Shaping a nanobody against ribosomal protein uS15

The target is uS15, a protein of the small ribosomal subunit, from the bacterium Roseiflexus castenholzii. The site in question is a mostly helical surface with adjoining loops, where acidic and polar side chains sit beside hydrophobic ones.

The target sequence is: MALEKDEKTAIITDYQIHSSDTGSPQVQVALLTERINGLIEHLKVHPHDHHSRRGLLKLVGRRRRLLAYLASKDKDAYRKLIDSLGLRR

The binder is a nanobody of 125 residues, which starts as: QVQLVESGGGLVQAGGSLRLSCAASGSTFSIRRMGWYRQAPGKQRELVAAIRPLGKTEYADSVKGRFTISRGNAKNTVYLQMNSLSVEDTAVYYCAANKRGRYSASYGVESVDYWGQGTQVTVSS

A model of the two together, with the target as the first chain:
Amino acid sequence: MALEKDEKTAIITDYQIHSSDTGSPQVQVALLTERINGLIEHLKVHPHDHHSRRGLLKLVGRRRRLLAYLASKDKDAYRKLIDSLGLRR
Amino acid sequence: QVQLVESGGGLVQAGGSLRLSCAASGSTFSIRRMGWYRQAPGKQRELVAAIRPLGKTEYADSVKGRFTISRGNAKNTVYLQMNSLSVEDTAVYYCAANKRGRYSASYGVESVDYWGQGTQVTVSS
């Protein structure tokens, strides 16, 4: 599920690690989390939409890999990020 | 719904210090950015300081070096330490919060999703 431009801008602004950051693990995970949450809500209403379900699984996999990368590089940043997004390890 | 409750305002002499606190309750998981705004009599409400989910801070130029925003141990509380106060800092100070899923790239008052009721800060000469 694609994000609206305004939603994307708000998330980037809130999770950027510097003023020009559009691609850090923090920003990418934040954007993925919003897309994942949107797909989860969509699938509650449309449980047989297997295309969207497949898309959700791909996004969860991407987020997991980025989080693992961040944890290996900076454990404190990883913990701050998952806490701020309400994610469980 | 989120409720914001401010405390710590009051009367202080110029050159003095105050520490404001804001506690968020309710659906606090949805809160992303928190901050402090102020409104002096006859003026528009303006940003004082903000703190983003990962801890980066922003300050109005007029308070840089004198005010410090920080987050409490529970991420639902923010503080504003105000040092070297002058009569120009006299205002009602409002706690503010932004939630996920809303446009909040700017710090204008129209970007704020939740307001506290405000706490008066009066600086006497």
């Amino acid at each position: 599920m694609a994000l609206e431009k305004d939603e994307k801008t708000a998330i980037i602004t809130d999770y950027q690690i510097h003023s020009s950051d559009t691609g850090s693990p923090q920003v990418q995970v934040a954007l993925l989390t919003e897309r994942i949450n949107g797909l989860i809500e969509h699938l509650k209403v449309h449980p047989h939409d297997h295309h969207s379900r497949r898309g959700l699984l791909k996004l969860v996999g991407r987020r997991r890999r980025l989080l693992a990368y961040l944890a290996s590089k900076d454990k404190d940043a990883y913990r701050k990020l998952i806490d701020s997004l309400g994610l469980r390890r | 719904q989120v409720q914001l409750v401010e405390s710590g305002g009051g009367l202080v002499q110029a050159g003095g210090s105050l520490r404001l606190s804001c506690a968020a309750s309710g659906s606090t998981f949805s809160i992303r950015r928190m901050g402090w705004y102020r409104q002096a009599p006859g003026k528009q409400r303006e940003l004082v300081a903000a703190i983003r989910p990962l801890g980066k801070t922003e300050y109005a130029d007029s308070v840089k070096g004198r005010f410090t925003i920080s987050r409490g141990n529970a991420k639902n509380t923010v503080y504003l330490q105000m040092n070297s106060l002058s009569v120009e800092d006299t205002a009602v100070y409002y706690c503010a919060a932004n939630k996920r899923g809303r446009y909040s790239a700017s710090y204008g008052v129209e970007s704020v999703d939740y307001w506290g009721q405000g706490t008066q800060v009066t600086v006497s000469s």

Residues are numbered sequentially along each chain, without an antibody numbering scheme, and the nanobody's binding loops are called CDR1, CDR2 and CDR3. All structures and mutation effects here are computed predictions, not measurements. Each trial mutates the best binder so far, the incumbent, and is judged against it.

What does Gly101→Phe + Ser104→Gly do in CDR3? The starting design cannot be placed reliably on the target, so neither original residue has known contacts. The pair is predicted to weaken binding, and the starting design stays. The mutant's placement is uncertain too, leaving no structural basis for blaming either the added ring or the more flexible backbone.

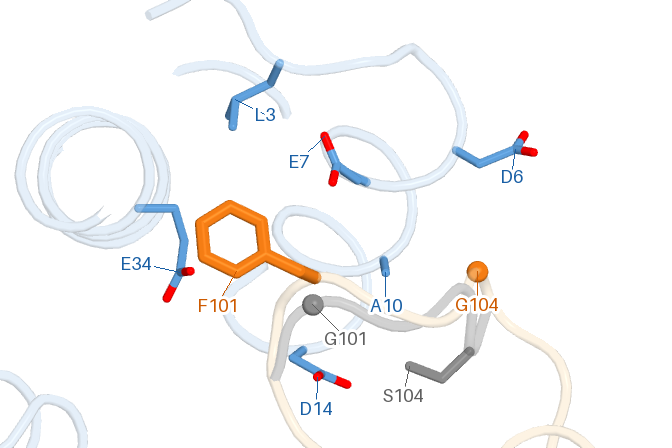
Gly101→Phe + Ser104→Gly, with old side chains in gray, new ones in orange, and target residues including Glu7, Ala10, Asp14 and Glu34 in blue. The close-ups each come from a single predicted structure, whose polar contacts are dashed; some don't hold up in repeat predictions, and the text doesn't count them.

How does the binder respond to Ala105→Ser, which adds a hydroxyl to a small CDR3 residue with no known partner? Predicted binding is essentially unchanged, and the mutation is not kept. There is still no dependable picture of the complex.

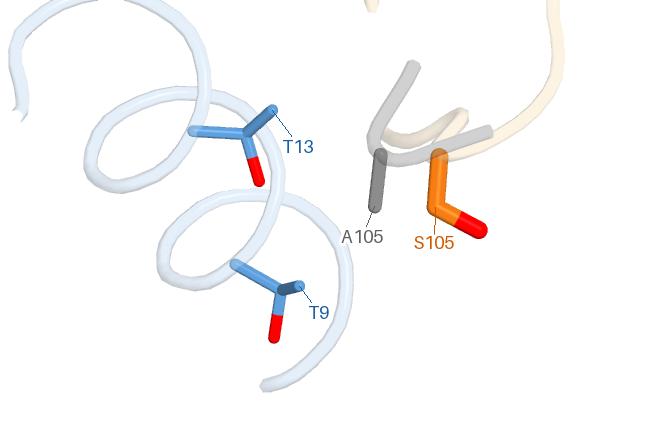
Ala105→Ser, near target Thr9 and Thr13.

What happens when two of those mutations meet, as Ser104→Gly + Ala105→Ser? The original residues' contacts are again unknown. The calculation disfavors the combination, which finds no settled position on the target. Gly104 appears in both losing pairs and Ser105 alone is neutral, so suspicion falls on the glycine, though it is never tried alone.

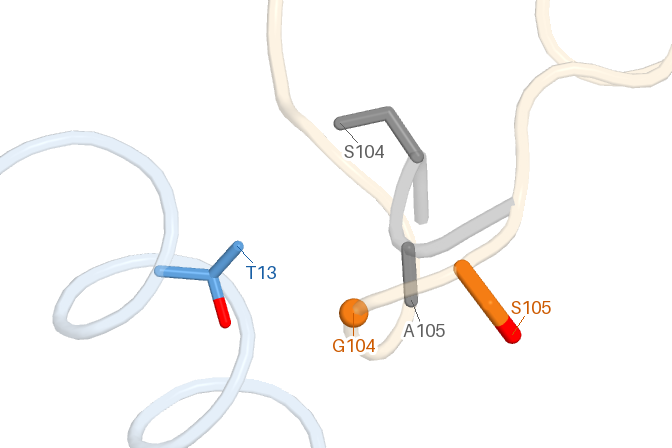
Ser104→Gly + Ala105→Ser near target Thr13, with the old binder laid onto the new pose.

What about Arg33→Glu + Arg100→Gln, which reverses a charge in CDR1 and removes one in CDR3? Neither arginine can yet be assigned a partner. The predicted effect is negative, so both stay. The mutant has no trustworthy contacts to inspect, but losing positive charge could plausibly hurt near the target's acidic side chains.

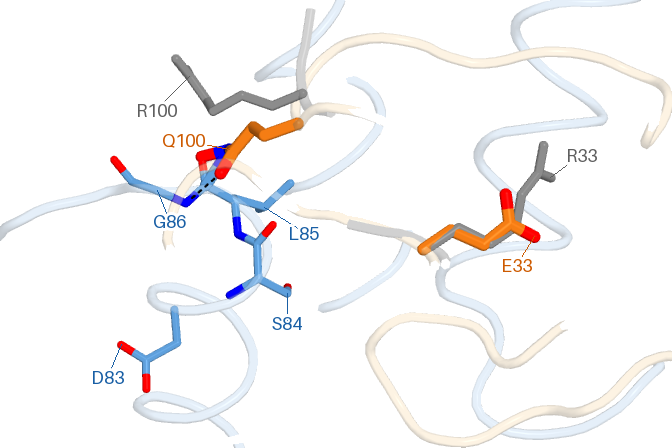
Arg33→Glu + Arg100→Gln near target Asp83, Ser84, Leu85 and Gly86, with the old binder laid onto the new pose.

How does Gly101→Asn + Tyr103→His fare, at two CDR3 positions whose contacts are still undefined? It is predicted to strengthen binding slightly and becomes the incumbent. The complex is now clear enough to read: binder Asn101 grazes target Glu34, and His103 grazes target Asp6. Such faint contacts explain little, and neither mutation can claim the gain alone.

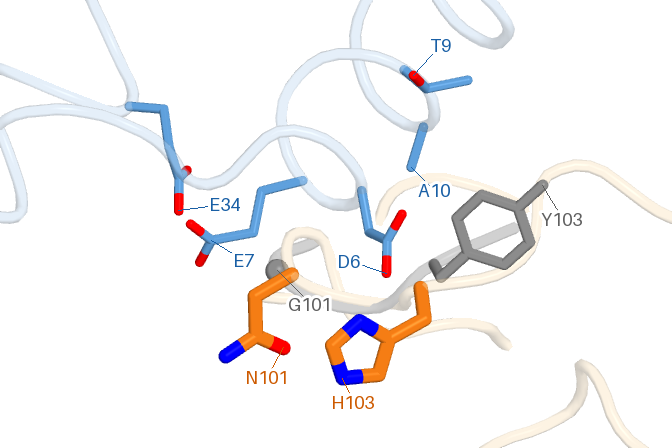
Gly101→Asn + Tyr103→His, with target Asp6, Glu7, Thr9, Ala10 and Glu34.

What follows from Arg52→Lys + Leu54→Thr in CDR2? In the incumbent, Arg52 hydrogen-bonds to the backbone of target Thr13, while Leu54 rests against target Tyr15, Gln26 and Leu81. The mutant is predicted to bind more weakly and is dropped. Its placement becomes uncertain. Lysine keeps the charge but lacks arginine's reach and hydrogen-bonding geometry, and threonine offers less hydrophobic surface than leucine, so either could be responsible.

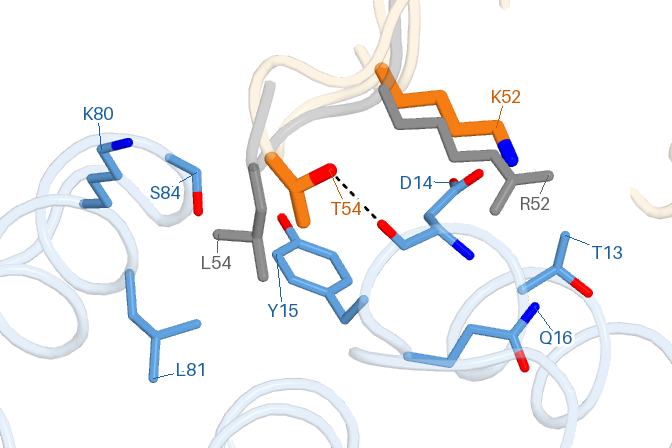
Arg52→Lys + Leu54→Thr, with target residues including Thr13, Tyr15, Gln16 and Leu81.

Does Ala105→Thr make a difference, given that the alanine now lies against target Thr13? The calculation finds little to choose between them, and alanine stays. Thr105 spreads across target Thr9, Ala10 and Thr13, while binder Phe29 picks up target Leu85 and binder Arg32 picks up target Ile11. Touching more of the target evidently need not improve predicted binding.

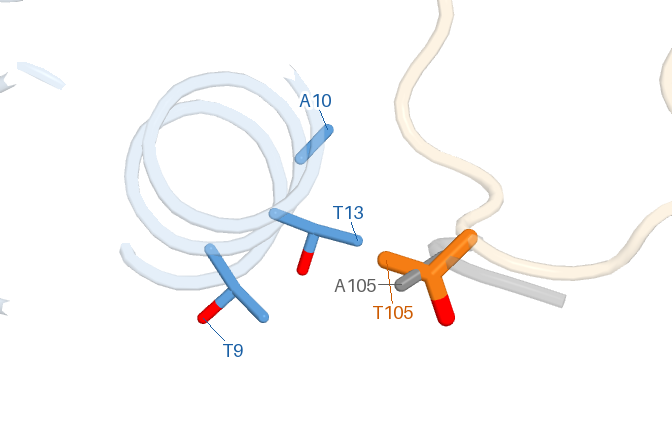
Ala105→Thr, beside target Thr9, Ala10 and Thr13.

What is the effect of Lys56→Leu + Asn101→Thr? Lys56, in CDR2, has no consistent partner, and Asn101 only brushes target Glu34. The predicted effect is slightly positive, and both mutations are carried forward. Leu56 settles against target Gln16, which also gains a hydrogen bond from binder Arg52, while Thr101 makes no lasting contact at this stage. Leucine covering the target loop is a plausible cause, but this trial cannot separate the two mutations.

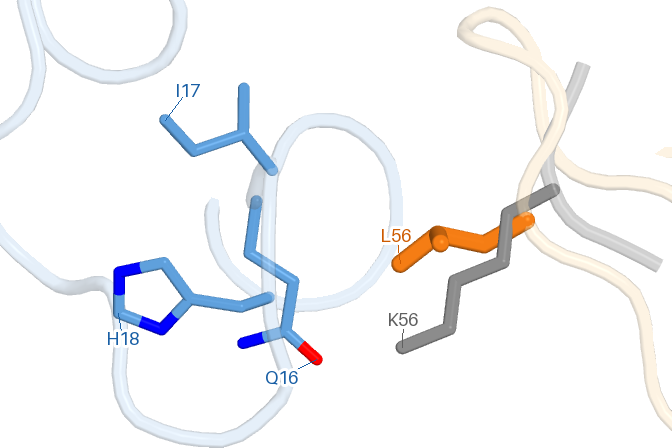
Lys56→Leu, beside target Gln16, Ile17 and His18.

How does CDR1 take Arg32→Trp? The arginine lies along target Asp14 and Tyr15 and forms a salt bridge with the aspartate. The swap is predicted to weaken binding, so the incumbent stands. With tryptophan, the binder has no reliable docking position. A rigid, neutral ring probably cannot replace a flexible side chain that both packs and complements a negative charge.

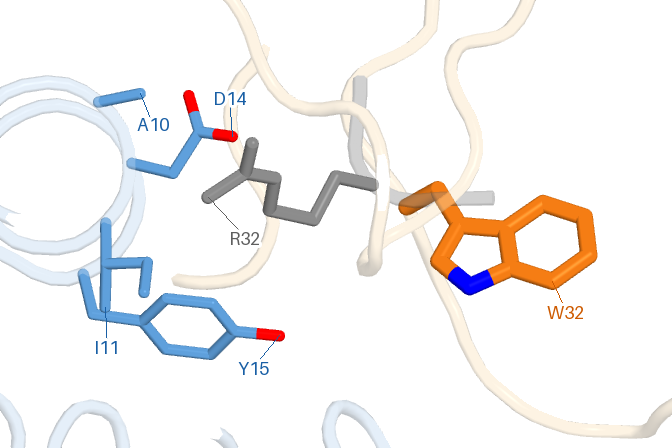
Arg32→Trp, with target Ala10, Ile11, Asp14 and Tyr15.

And Pro53→Val, at a CDR2 proline that touches target Asp14 and Tyr15? This design is predicted to bind more tightly and takes over as incumbent. Val53 keeps target Tyr15 and trades Asp14 for Ser84. Elsewhere, binder Arg33 loses a salt bridge to target Asp14, Arg52 stops packing against that same residue, and His103 leaves target Glu7. The gain despite these losses suggests that a branched hydrophobic side chain fits better beside the tyrosine, or that the loop benefits from losing proline's backbone constraint.

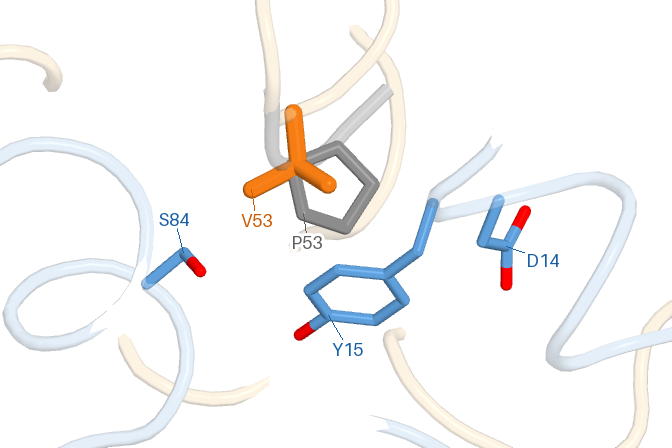
Pro53→Val, with target Asp14, Tyr15 and Ser84.

What comes of Arg52→Tyr + Arg102→Tyr? Arg52 hydrogen-bonds to target Gln16 and the backbone of target Thr13, whereas Arg102, in CDR3, has no regular contact. The predicted effect is strongly negative, and the pair is discarded. No well-defined complex remains. Losing Arg52 is the likelier cause, since a tyrosine hydroxyl cannot reproduce arginine's spread of hydrogen-bond donors, but the mutation at 102 may contribute.

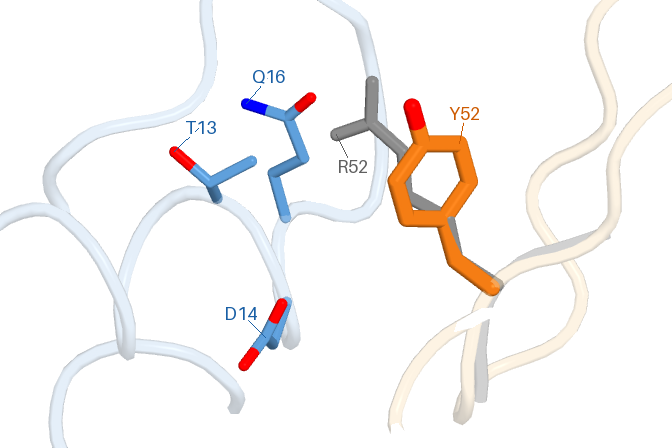
Arg52→Tyr, with target Thr13, Asp14 and Gln16.

What does one more carbon do in Val53→Ile, where valine sits against target Tyr15 and Ser84? Isoleucine is favored by the calculation and joins the incumbent. It touches the same target residues, so new partners do not explain the gain. The longer side chain may simply fill the space between them more snugly, consistent with the progression from proline through valine to isoleucine.

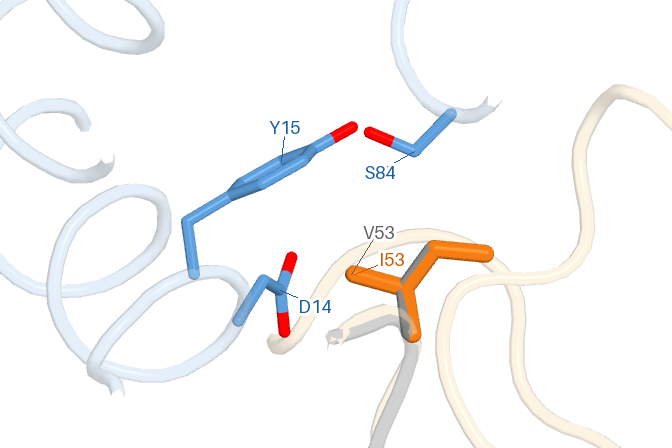
Val53→Ile, with target Asp14, Tyr15 and Ser84.

Where does Leu56→Lys lead, restoring the original residue in place of a leucine that now contacts target Gln16 and His18? It is predicted to weaken binding greatly, and leucine stays. The lysine variant cannot be placed with confidence, which suggests that this target loop prefers a hydrophobic neighbor to a charged one. This time position 56 is tested alone. The loss is much larger than the slight gain when leucine arrived, so its value may depend on the surrounding mutations.

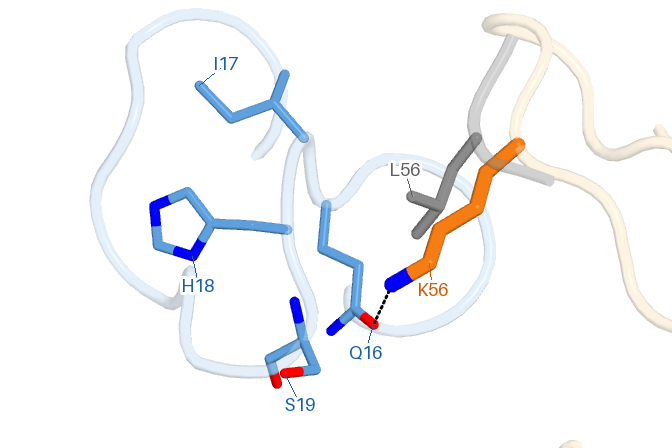
Leu56→Lys, beside target Gln16, Ile17, His18 and Ser19.

How does Arg32→Tyr + Thr101→Gln compare? Arg32 leans on target Asp14 and Tyr15. Thr101 by now nestles against target Ala10 and Thr13 and hydrogen-bonds to Asp14 through both its backbone and its side chain. The mutant is predicted to bind far more weakly and is set aside. Tyr32 holds no stable contact, and Gln101 only skims target Ala10 and Asp14. Target Ser84 passes from binder Ile53 to Ile31, while binder Arg33 regains its salt bridge to target Asp14 and Arg52 packs against target Thr13. Both mutations disturb the fit around the aspartate, a likely reason for the loss, though their shares are unknown.

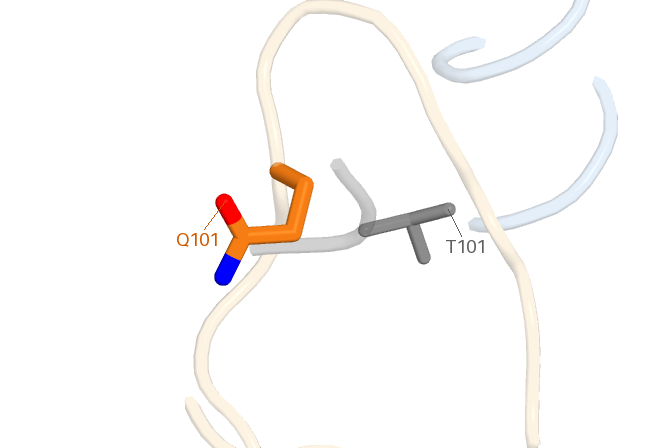
Thr101→Gln, with the old binder laid onto the new pose and no target residue close enough to be drawn.

What does Leu56→Gly do, removing the side chain that meets target Gln16 and His18? The calculation strongly disfavors it, and the incumbent is unchanged. The binder again lacks a dependable placement. Since glycine and lysine both fare badly, unwanted charge cannot be the whole explanation, and the simplest inference is that leucine's own packing matters.

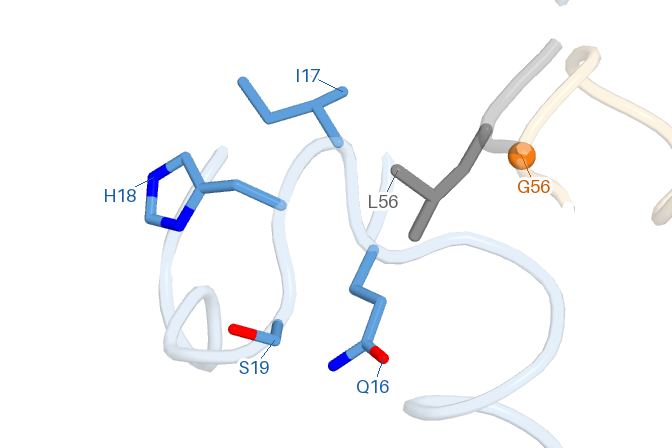
Leu56→Gly, beside target Gln16, Ile17, His18 and Ser19.

The best design overall is the one produced by Val53→Ile, which differs from the start by Pro53→Ile + Lys56→Leu + Gly101→Thr + Tyr103→His. It is predicted to bind far more tightly than the starting design, although confidence in its modelled interface is only moderate.

Its sequence is: QVQLVESGGGLVQAGGSLRLSCAASGSTFSIRRMGWYRQAPGKQRELVAAIRILGLTEYADSVKGRFTISRGNAKNTVYLQMNSLSVEDTAVYYCAANKRTRHSASYGVESVDYWGQGTQVTVSS

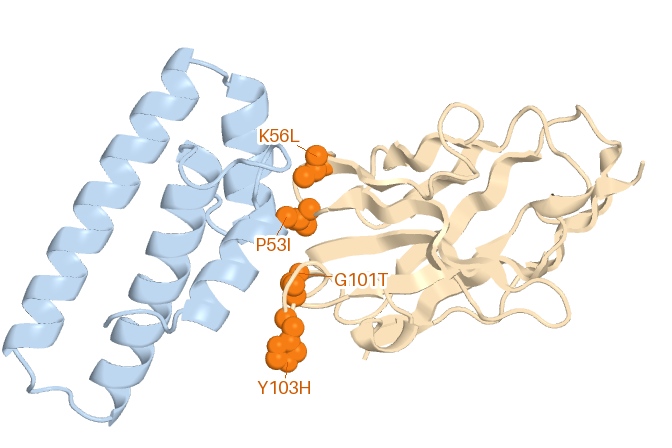
The whole final complex, with the target in pale blue, the binder in pale orange and the side chains that differ from the start as orange spheres.

Against this target, the predictions favor a CDR2 with branched hydrophobic side chains. The firmest evidence, from single mutations, supports isoleucine at 53 against target Tyr15 and Ser84, and leucine at 56 against target Gln16 and His18. Between them, binder Leu54 meets target Tyr15, Gln26, Lys80 and Leu81, though it is only tested in a pair.

Around that patch, the predictions favor well-placed polar groups: binder Arg32 over target Asp14 and Tyr15, Arg52 bonding to target Gln16 and the Thr13 backbone, and a small hydrogen-bonding Thr101 at target Asp14. The case for the last two rests on paired mutations. At the edges, binder Phe29 covers target Leu85 and Gly86, while binder Arg100 and framework Lys75 form salt bridges with target Glu34 and Asp83 respectively, although none of these is tested alone.

The calculations argue against putting lysine or glycine at 56, exchanging the interface arginines for aromatic rings, or stripping positive charge from the loops, and they see no benefit in a small polar residue at 105. What they favor is close hydrophobic packing around target Tyr15 and the neighboring loop, bordered by hydrogen-bond donors and positive charges that match the target's acidic residues.